Researcher: The binder, an antibody Fv, covers a largely helical surface of a DUF1059 domain-containing protein, where methionines and aromatic rings lie among charged side chains.

The target sequence is: MKTMTCKQLGGACGLAFHANTFDEMAELSKNHGMEMFQKKDPDHLKAMKEMQQLMQSPEKMKKWFDDKQREFDALPDNK

The starting design is: VH: QVQLQESGPGLVKPSETLSLTCTVSGFIGEWMYEHWVRQAPGKGLEWLGVIFTSGNTHYNTPFTSRLTISVDTSKNQFSLKLSSVTAADTAVYYCARSFFFVIEHWGQGTLVTVSS VL: EIVLTQSPDFQSVTPKEKVTITCRASQSVRYRLHWYQQKPDQSPKLLIKHQNRLQSGIPSRFSGSGSGTDFTLTINSLEAEDAATYYCQQHDFVPLTFGQGTKLEIK

The two are predicted to dock like this:
Amino acid sequence: MKTMTCKQLGGACGLAFHANTFDEMAELSKNHGMEMFQKKDPDHLKAMKEMQQLMQSPEKMKKWFDDKQREFDALPDNK
Amino acid sequence: QVQLQESGPGLVKPSETLSLTCTVSGFIGEWMYEHWVRQAPGKGLEWLGVIFTSGNTHYNTPFTSRLTISVDTSKNQFSLKLSSVTAADTAVYYCARSFFFVIEHWGQGTLVTVSS
Amino acid sequence: EIVLTQSPDFQSVTPKEKVTITCRASQSVRYRLHWYQQKPDQSPKLLIKHQNRLQSGIPSRFSGSGSGTDFTLTINSLEAEDAATYYCQQHDFVPLTFGQGTKLEIK
């Protein structure tokens, strides 16, 4: 099981996510983002807009996802 | 909680422009992208293109000269225009939303018939 | 462009049987392969994402396997409500592409 934070995944806060695969990790980050959007949290709304500007094409989004997958794969397991 | 609804004319004459609007309710966030997909009667699914909230688009190759997808973020709407239609463009048109290009939410679809 | 080829195109099946549908990609799509169910006159519904991740609310009789170029959707103990057309879809390459579909009917 590995740990990444909301901020490491393009969000605005230090909330930690724990998952065994990167696909699980991305799902946890998506659910947190949905919650922050519903609450209209200004920091997360700003982070979402910034990520959208970085993700200008399917190729850039695929590269971001693949880079984060590699980052996840290189992380140590929690004890 | 995400809902998508297609709207527009169900009948379009050959050589004219097919025009559809998708109204989205619910969550709009990062890594979520808006797509149009169509399905000719009795046929499979055909991806048309994607738009980001920034307005950047990517179209499937056969449609690059005829297809325009646009977004109006103030109305939570995105639209499809397909120019110079023929009978081959008769299909059910779906708007859809993806998370990292996994299409998770589909509209109900709207049949557009191209006929004289 | 990645071509996804499903097999079979059509299958008439008996309830309670195990059903297997295959999807073959023209190039490796790694684990970026998803399965959709479309019942008559309905929109497609996501069943499985990333080759084997069952979507919330989908019955456990559905499962996915495979990687690279060869993928399988399995229905253990088919139910009558599973009569539908099934599509695989890849997103490892743009344009996004779908398989041609596999129609299941009840005998």

Modeller: All structures and outcomes here are computed, and none has been checked by experiment. Numbering is sequential along each chain. Binder residues carry VH or VL, and all others belong to the target.

Researcher: VH Ile28, in CDR-H1, only grazes target Phe37. What does VH Ile28Thr do?

Modeller: The modelled interaction is about the same, so the starting design remains the current lead. Threonine brushes Phe37 and Gln52, while VH Met32 picks up Met34 and VH Phe52 picks up Met61. The position seems too peripheral for this swap to matter.

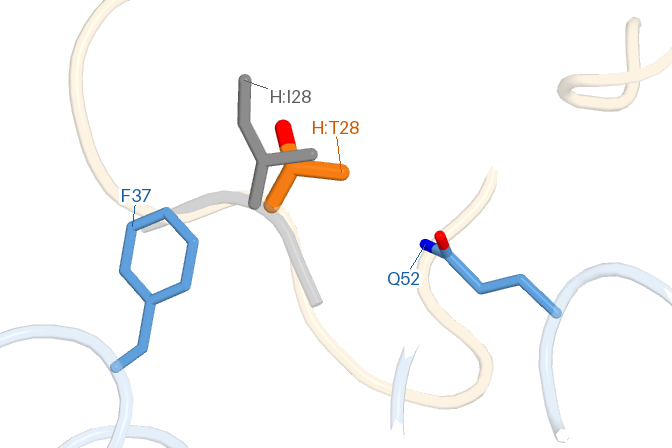
VH Ile28Thr beside Phe37 and Gln52, with the old side chain gray, the new one orange and target residues blue. Throughout, dashed lines are the polar contacts of just the one model drawn; some don't hold up in repeat predictions, and the text doesn't count them.

Researcher: In CDR-H2, VH Thr53 lies against Gln52 and hydrogen-bonds to it, while VH Ser54 has no consistent partner. What about VH Thr53Arg/Ser54Gly?

Modeller: The modelled interaction gets stronger, and this mutant becomes the current lead. Arginine rests on Gln52 without the hydrogen bond, and the glycine backbone bonds to Gln56 in a target loop. A better fit against that loop may help, but neither mutation can take the credit alone.

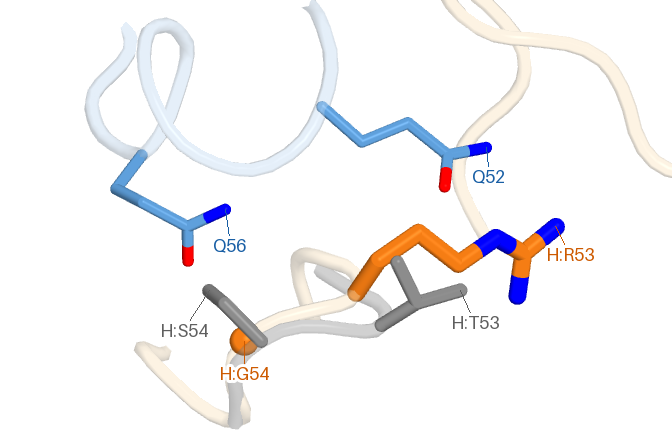
VH Thr53Arg/Ser54Gly with target Gln52 and Gln56.

Researcher: VH Glu30 sits against Met48 and Met51. How does VH Glu30Leu fare?

Modeller: Predicted strength holds level, and glutamate stays. Leucine meets the same methionines, while VL His50 loses a hydrogen bond to Asp23. Glutamate's methylene groups may already supply the packing available here.

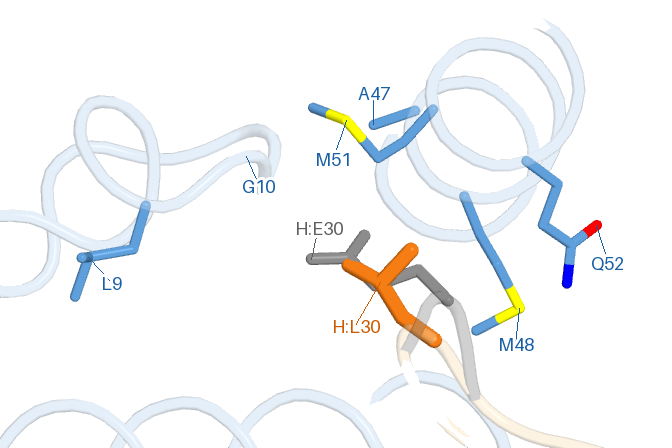
VH Glu30Leu among target residues including Met48, Met51 and Gln52.

Researcher: VH Gly55 skims Gln56, and VH Phe99 in CDR-H3 rests on Ala26 and Lys30. What happens with VH Gly55Arg/Phe99Asn?

Modeller: The modelled interaction gets much weaker, and the pair is dropped. The binder can no longer be placed reliably, so there are no new contacts to describe. Asparagine may give up important nonpolar packing, or arginine may disturb a turn that needs glycine; this mutant cannot separate the two.

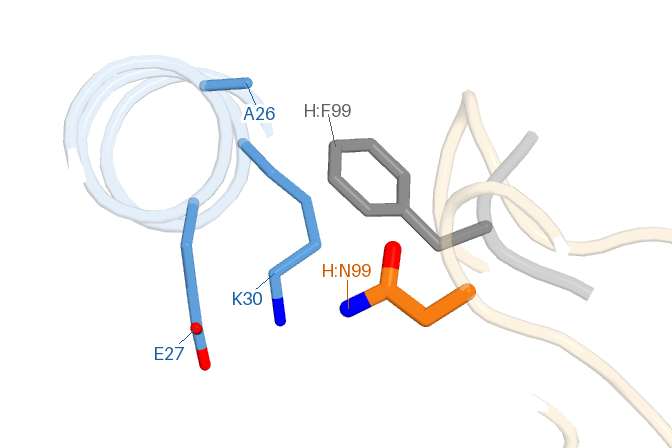
VH Phe99Asn with target Ala26, Glu27 and Lys30.

Researcher: VH Phe27 covers Gly33, Met34, Phe37 and Met48. What comes of adding a hydroxyl with VH Phe27Tyr?

Modeller: It makes little difference to the modelled interaction and is not kept. Tyrosine covers the same residues, though the bond from VL His50 to Asp23 disappears. The hydroxyl apparently finds nothing useful on this nonpolar patch.

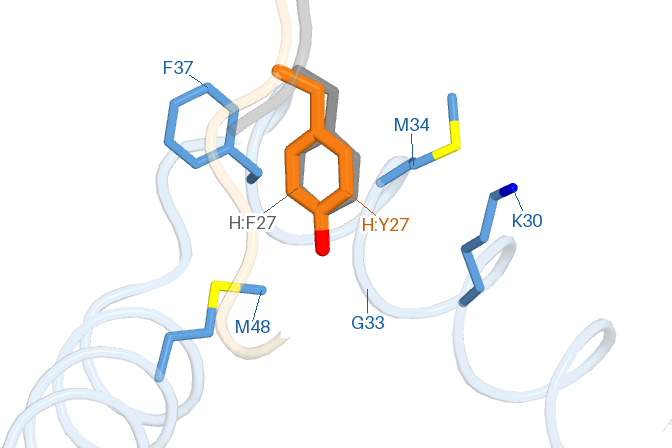
VH Phe27Tyr near target Gly33, Met34, Phe37 and Met48.

Researcher: And VH Glu30His, replacing the glutamate that leans on Met48 and Met51?

Modeller: The modelled interaction is essentially unchanged, so the current lead stands. Histidine touches both methionines, VH Met32 gains Met34, and VH Phe27 loses Gly33. With glutamate, leucine and histidine performing alike, charge seems unimportant here.

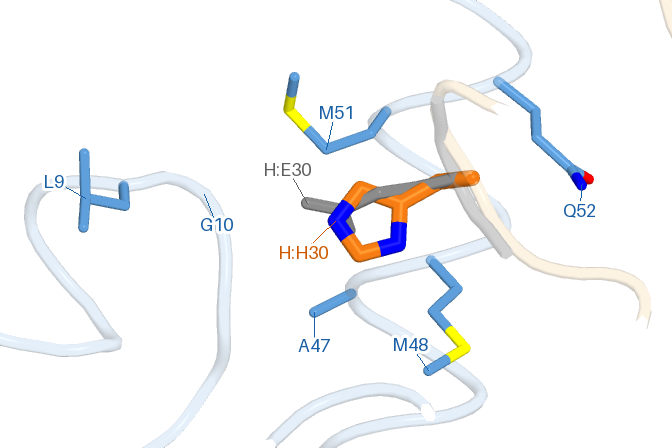
VH Glu30His with target Met48, Met51 and their neighbours.

Researcher: VH His58, in CDR-H2, lies on target Pro58. What does VH His58Ile give?

Modeller: A weaker modelled interaction, so histidine stays. Isoleucine still meets Pro58, but other contacts shift. VH Asn56 moves its packing from Gln56 to Pro58, VH Phe101 leaves Pro58, and VH Phe27 leaves Gly33, while VH Trp31 gains Met61 and VH Phe99 gains Glu27. A flat ring may seat the proline better than a branched side chain does.

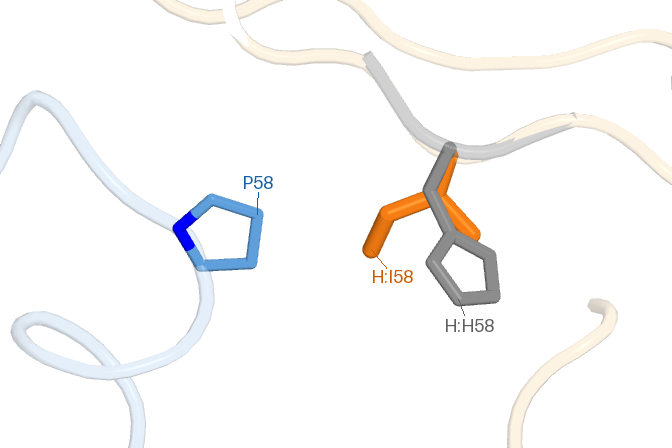
VH His58Ile at target Pro58, with the old binder superimposed on the new pose.

Researcher: In CDR-L1, VL Arg30 and VL Arg32 both form salt bridges with Asp66, and the former is near the positive Lys62. What about VL Arg30Gln/Arg32Gln?

Modeller: Predicted strength stays about where it was, and both arginines remain. VL Gln30 only brushes Lys62, VL Gln32 grazes Phe65, and VH Phe101 loses Pro58. Relief of charge repulsion may offset the lost salt bridges, or those bridges may be worth little.

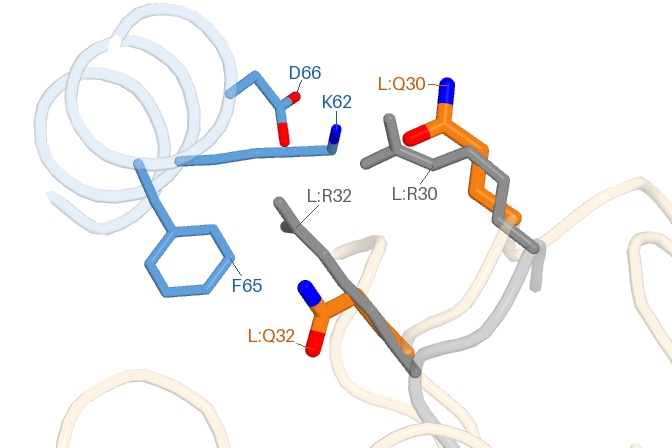
VL Arg30Gln/Arg32Gln with target Lys62, Phe65 and Asp66.

Researcher: VH Tyr33, in CDR-H1, contacts Met61. How does VH Tyr33Gln compare?

Modeller: It strengthens the modelled interaction and joins the current lead. Glutamine keeps the Met61 contact, and the gains appear in the light chain. VL Tyr31 switches its hydrogen bond from Gln69 to Asp66, VL Arg32 reaches Lys62, VL His50 reaches Phe65, and VL Arg30 is no longer close to Lys62. VH Glu30 loses Met51. Perhaps the smaller side chain lets the light chain settle more favorably.

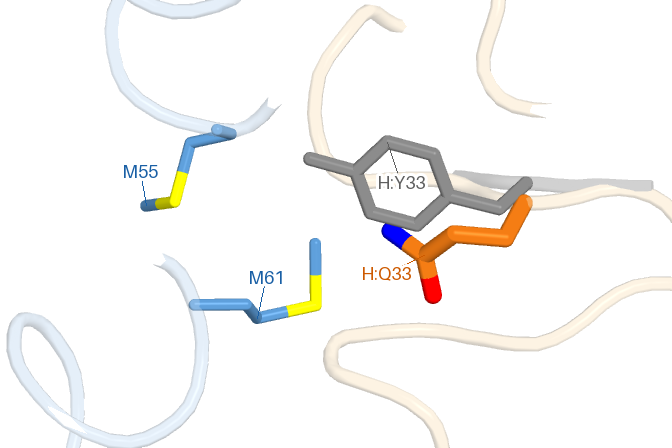
VH Tyr33Gln with target Met55 and Met61.

Researcher: VL Arg32 now lies along Lys62 and pairs with Asp66. What does VL Arg32Tyr do?

Modeller: The modelled interaction gets stronger, and tyrosine is carried forward. It fits against Lys62, Phe65 and Asp66, hydrogen-bonding to Asp66 and the Lys62 backbone. VL Asp92 gains a salt bridge with Lys62 and VL Lys49 meets Asp23, although VL Arg30 is near Lys62 again. A ring with a hydroxyl probably suits this mixed stretch of helix better than arginine or glutamine.

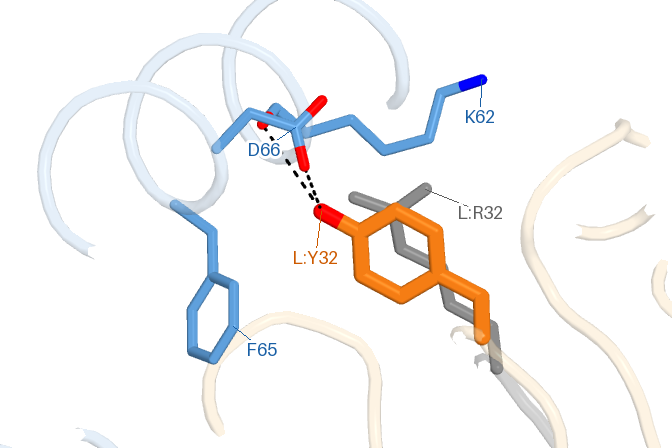
VL Arg32Tyr with target Lys62, Phe65 and Asp66.

Researcher: VH Gly54 bonds to Gln56 through its backbone. What follows from VH Gly54Thr?

Modeller: No clear change in the modelled interaction, so glycine stays. Threonine replaces the hydrogen bond with packing on Gln52 and Gln56, plausibly an even trade. Glycine itself does not appear essential.

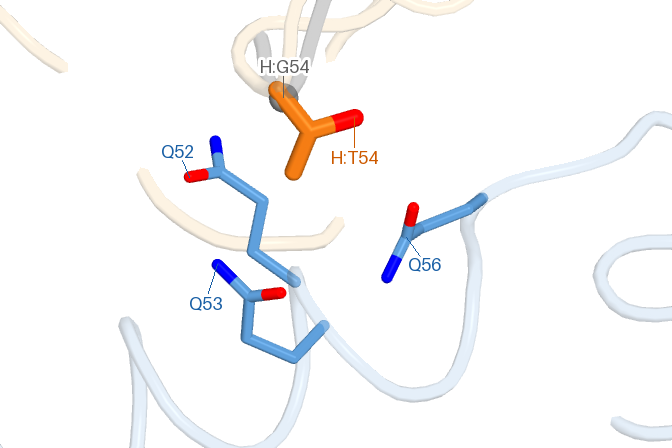
VH Gly54Thr with target Gln52, Gln53 and Gln56.

Researcher: VH Phe52 spans Met55, Gln56, Ser57, Pro58 and Met61. What about VH Phe52Leu?

Modeller: The mutant roughly matches the current lead in predicted strength and is not adopted. Leucine keeps Gln56, Ser57 and Met61 but loses Met55 and Pro58. A smaller hydrophobic group seems sufficient against this loop.

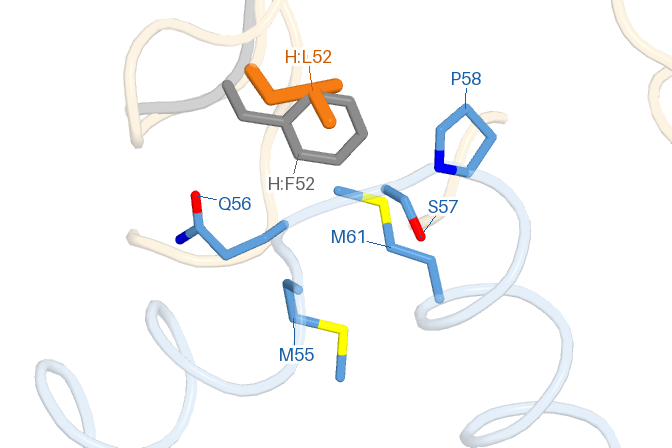
VH Phe52Leu with target Met55, Gln56, Ser57, Pro58 and Met61.

Researcher: VH Phe27 now rests on Met34 and Phe37. How does VH Phe27Lys turn out?

Modeller: The modelled interaction is about as strong as before, and phenylalanine remains. Lysine gives up that packing and only just reaches Gln38. Together with the tyrosine result, this suggests the patch contributes little, however well the ring appears to fit.

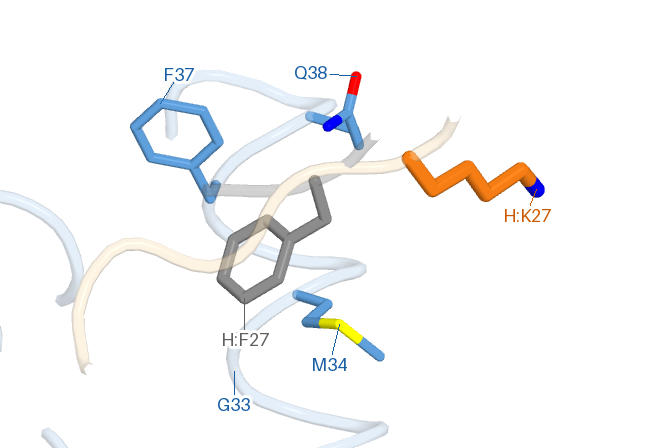
VH Phe27Lys with target Gly33, Met34, Phe37 and Gln38.

Researcher: VL Tyr31 lies against Phe65 and hydrogen-bonds to Asp66. What happens with VL Tyr31Gly?

Modeller: The modelled interaction becomes far weaker, so tyrosine is retained. Glycine makes no lasting contact, VL Tyr32 loses its bond to the Lys62 backbone, and VL Lys49 leaves Asp23. The ring probably both grips the helix and helps position its neighbour, and glycine may also loosen the loop.

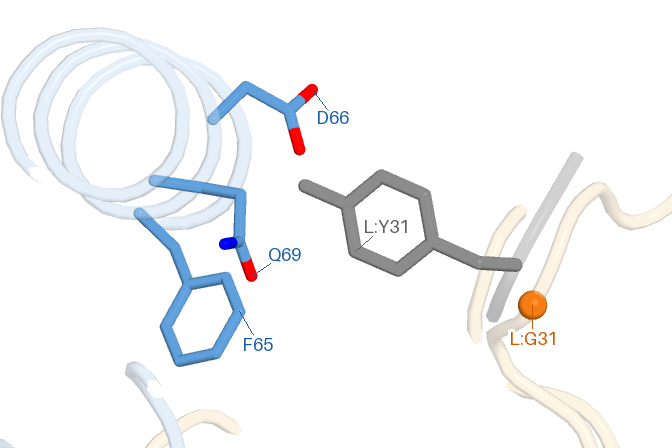
VL Tyr31Gly with target Phe65, Asp66 and Gln69.

Researcher: VH Phe100, in CDR-H3, sits among Met55, Met61, Trp64 and Phe65. What does VH Phe100Leu give?

Modeller: A stronger modelled interaction, making this mutant the current lead. Leucine keeps Met61, Trp64 and Phe65 but loses Met55, and VH Trp31 loses Met48. Those contacts do not explain the gain, though leucine may fit this hydrophobic site with less crowding.

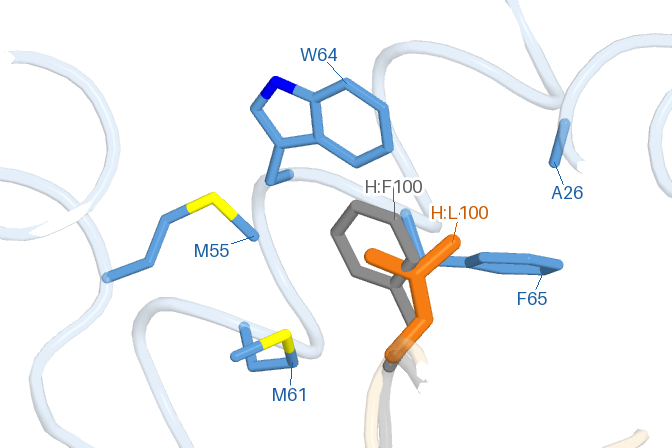
VH Phe100Leu among target Met55, Met61, Trp64 and Phe65.

Researcher: VL Arg53, in CDR-L2, touches Thr21 and Asp23, forming a salt bridge with the latter. What about VL Arg53Ser?

Modeller: Predicted strength hardly moves, and arginine stays. Serine touches Asp23 and hydrogen-bonds to it, VL Lys49 gains a salt bridge with Glu27, and VH Phe101 takes over Met61 from VH Leu100. The new polar contacts may compensate for the lost bridge.

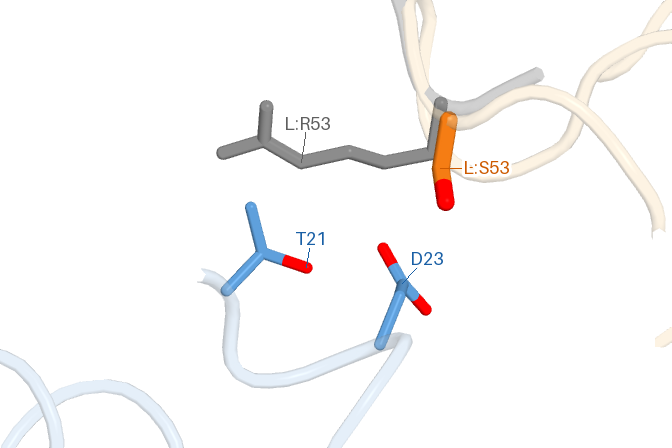
VL Arg53Ser with target Thr21 and Asp23.

Researcher: Which design is best overall?

Modeller: The one carrying VH Tyr33Gln/Thr53Arg/Ser54Gly/Phe100Leu and VL Arg32Tyr. Its modelled interaction is much stronger than the starting design's, and its interface is predicted with confidence.

Its sequence is: VH: QVQLQESGPGLVKPSETLSLTCTVSGFIGEWMQEHWVRQAPGKGLEWLGVIFRGGNTHYNTPFTSRLTISVDTSKNQFSLKLSSVTAADTAVYYCARSFLFVIEHWGQGTLVTVSS VL: EIVLTQSPDFQSVTPKEKVTITCRASQSVRYYLHWYQQKPDQSPKLLIKHQNRLQSGIPSRFSGSGSGTDFTLTINSLEAEDAATYYCQQHDFVPLTFGQGTKLEIK

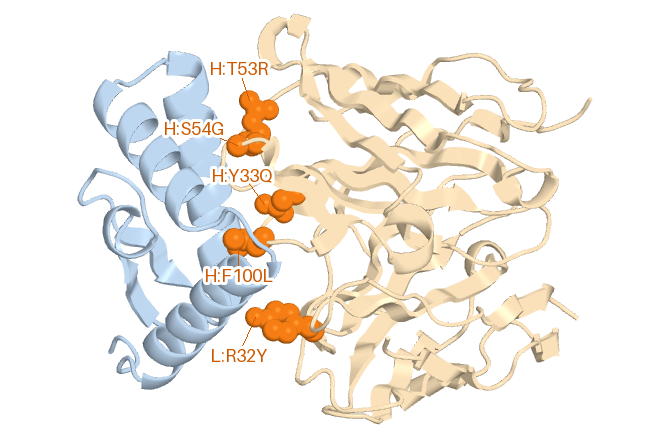
The whole final complex, with the target pale blue, the binder pale orange and side chains that differ from the start as orange spheres.

Researcher: What does this target want from a binder?

Modeller: The predictions favor a close fit to the helix bearing Met61, Lys62, Trp64, Phe65 and Asp66. That means tyrosines at VL 31 and VL 32, combining ring packing on Phe65 with hydrogen bonds to Asp66. Around Met61 they favor smaller side chains over the original aromatics: leucine at VH 100 and glutamine at VH 33. Along Gln52 to Pro58, they favor histidine over isoleucine at VH 58, and VH Arg53 with VH Gly54 as a pair, although threonine also serves at VH 54.

There is more freedom at VH 27, VH 28, VH 30, VH 52 and VL 53, where the substitutions tried leave predicted strength about level, and the arginine salt bridges to Asp23 and Asp66 appear replaceable. The predictions argue against stripping VL Tyr31 to glycine, placing isoleucine against Pro58 at VH 58, and combining VH Gly55Arg/Phe99Asn. Since that pair is unresolved, the cautious choice keeps both glycine at VH 55 and the VH Phe99 ring against Ala26 and Lys30.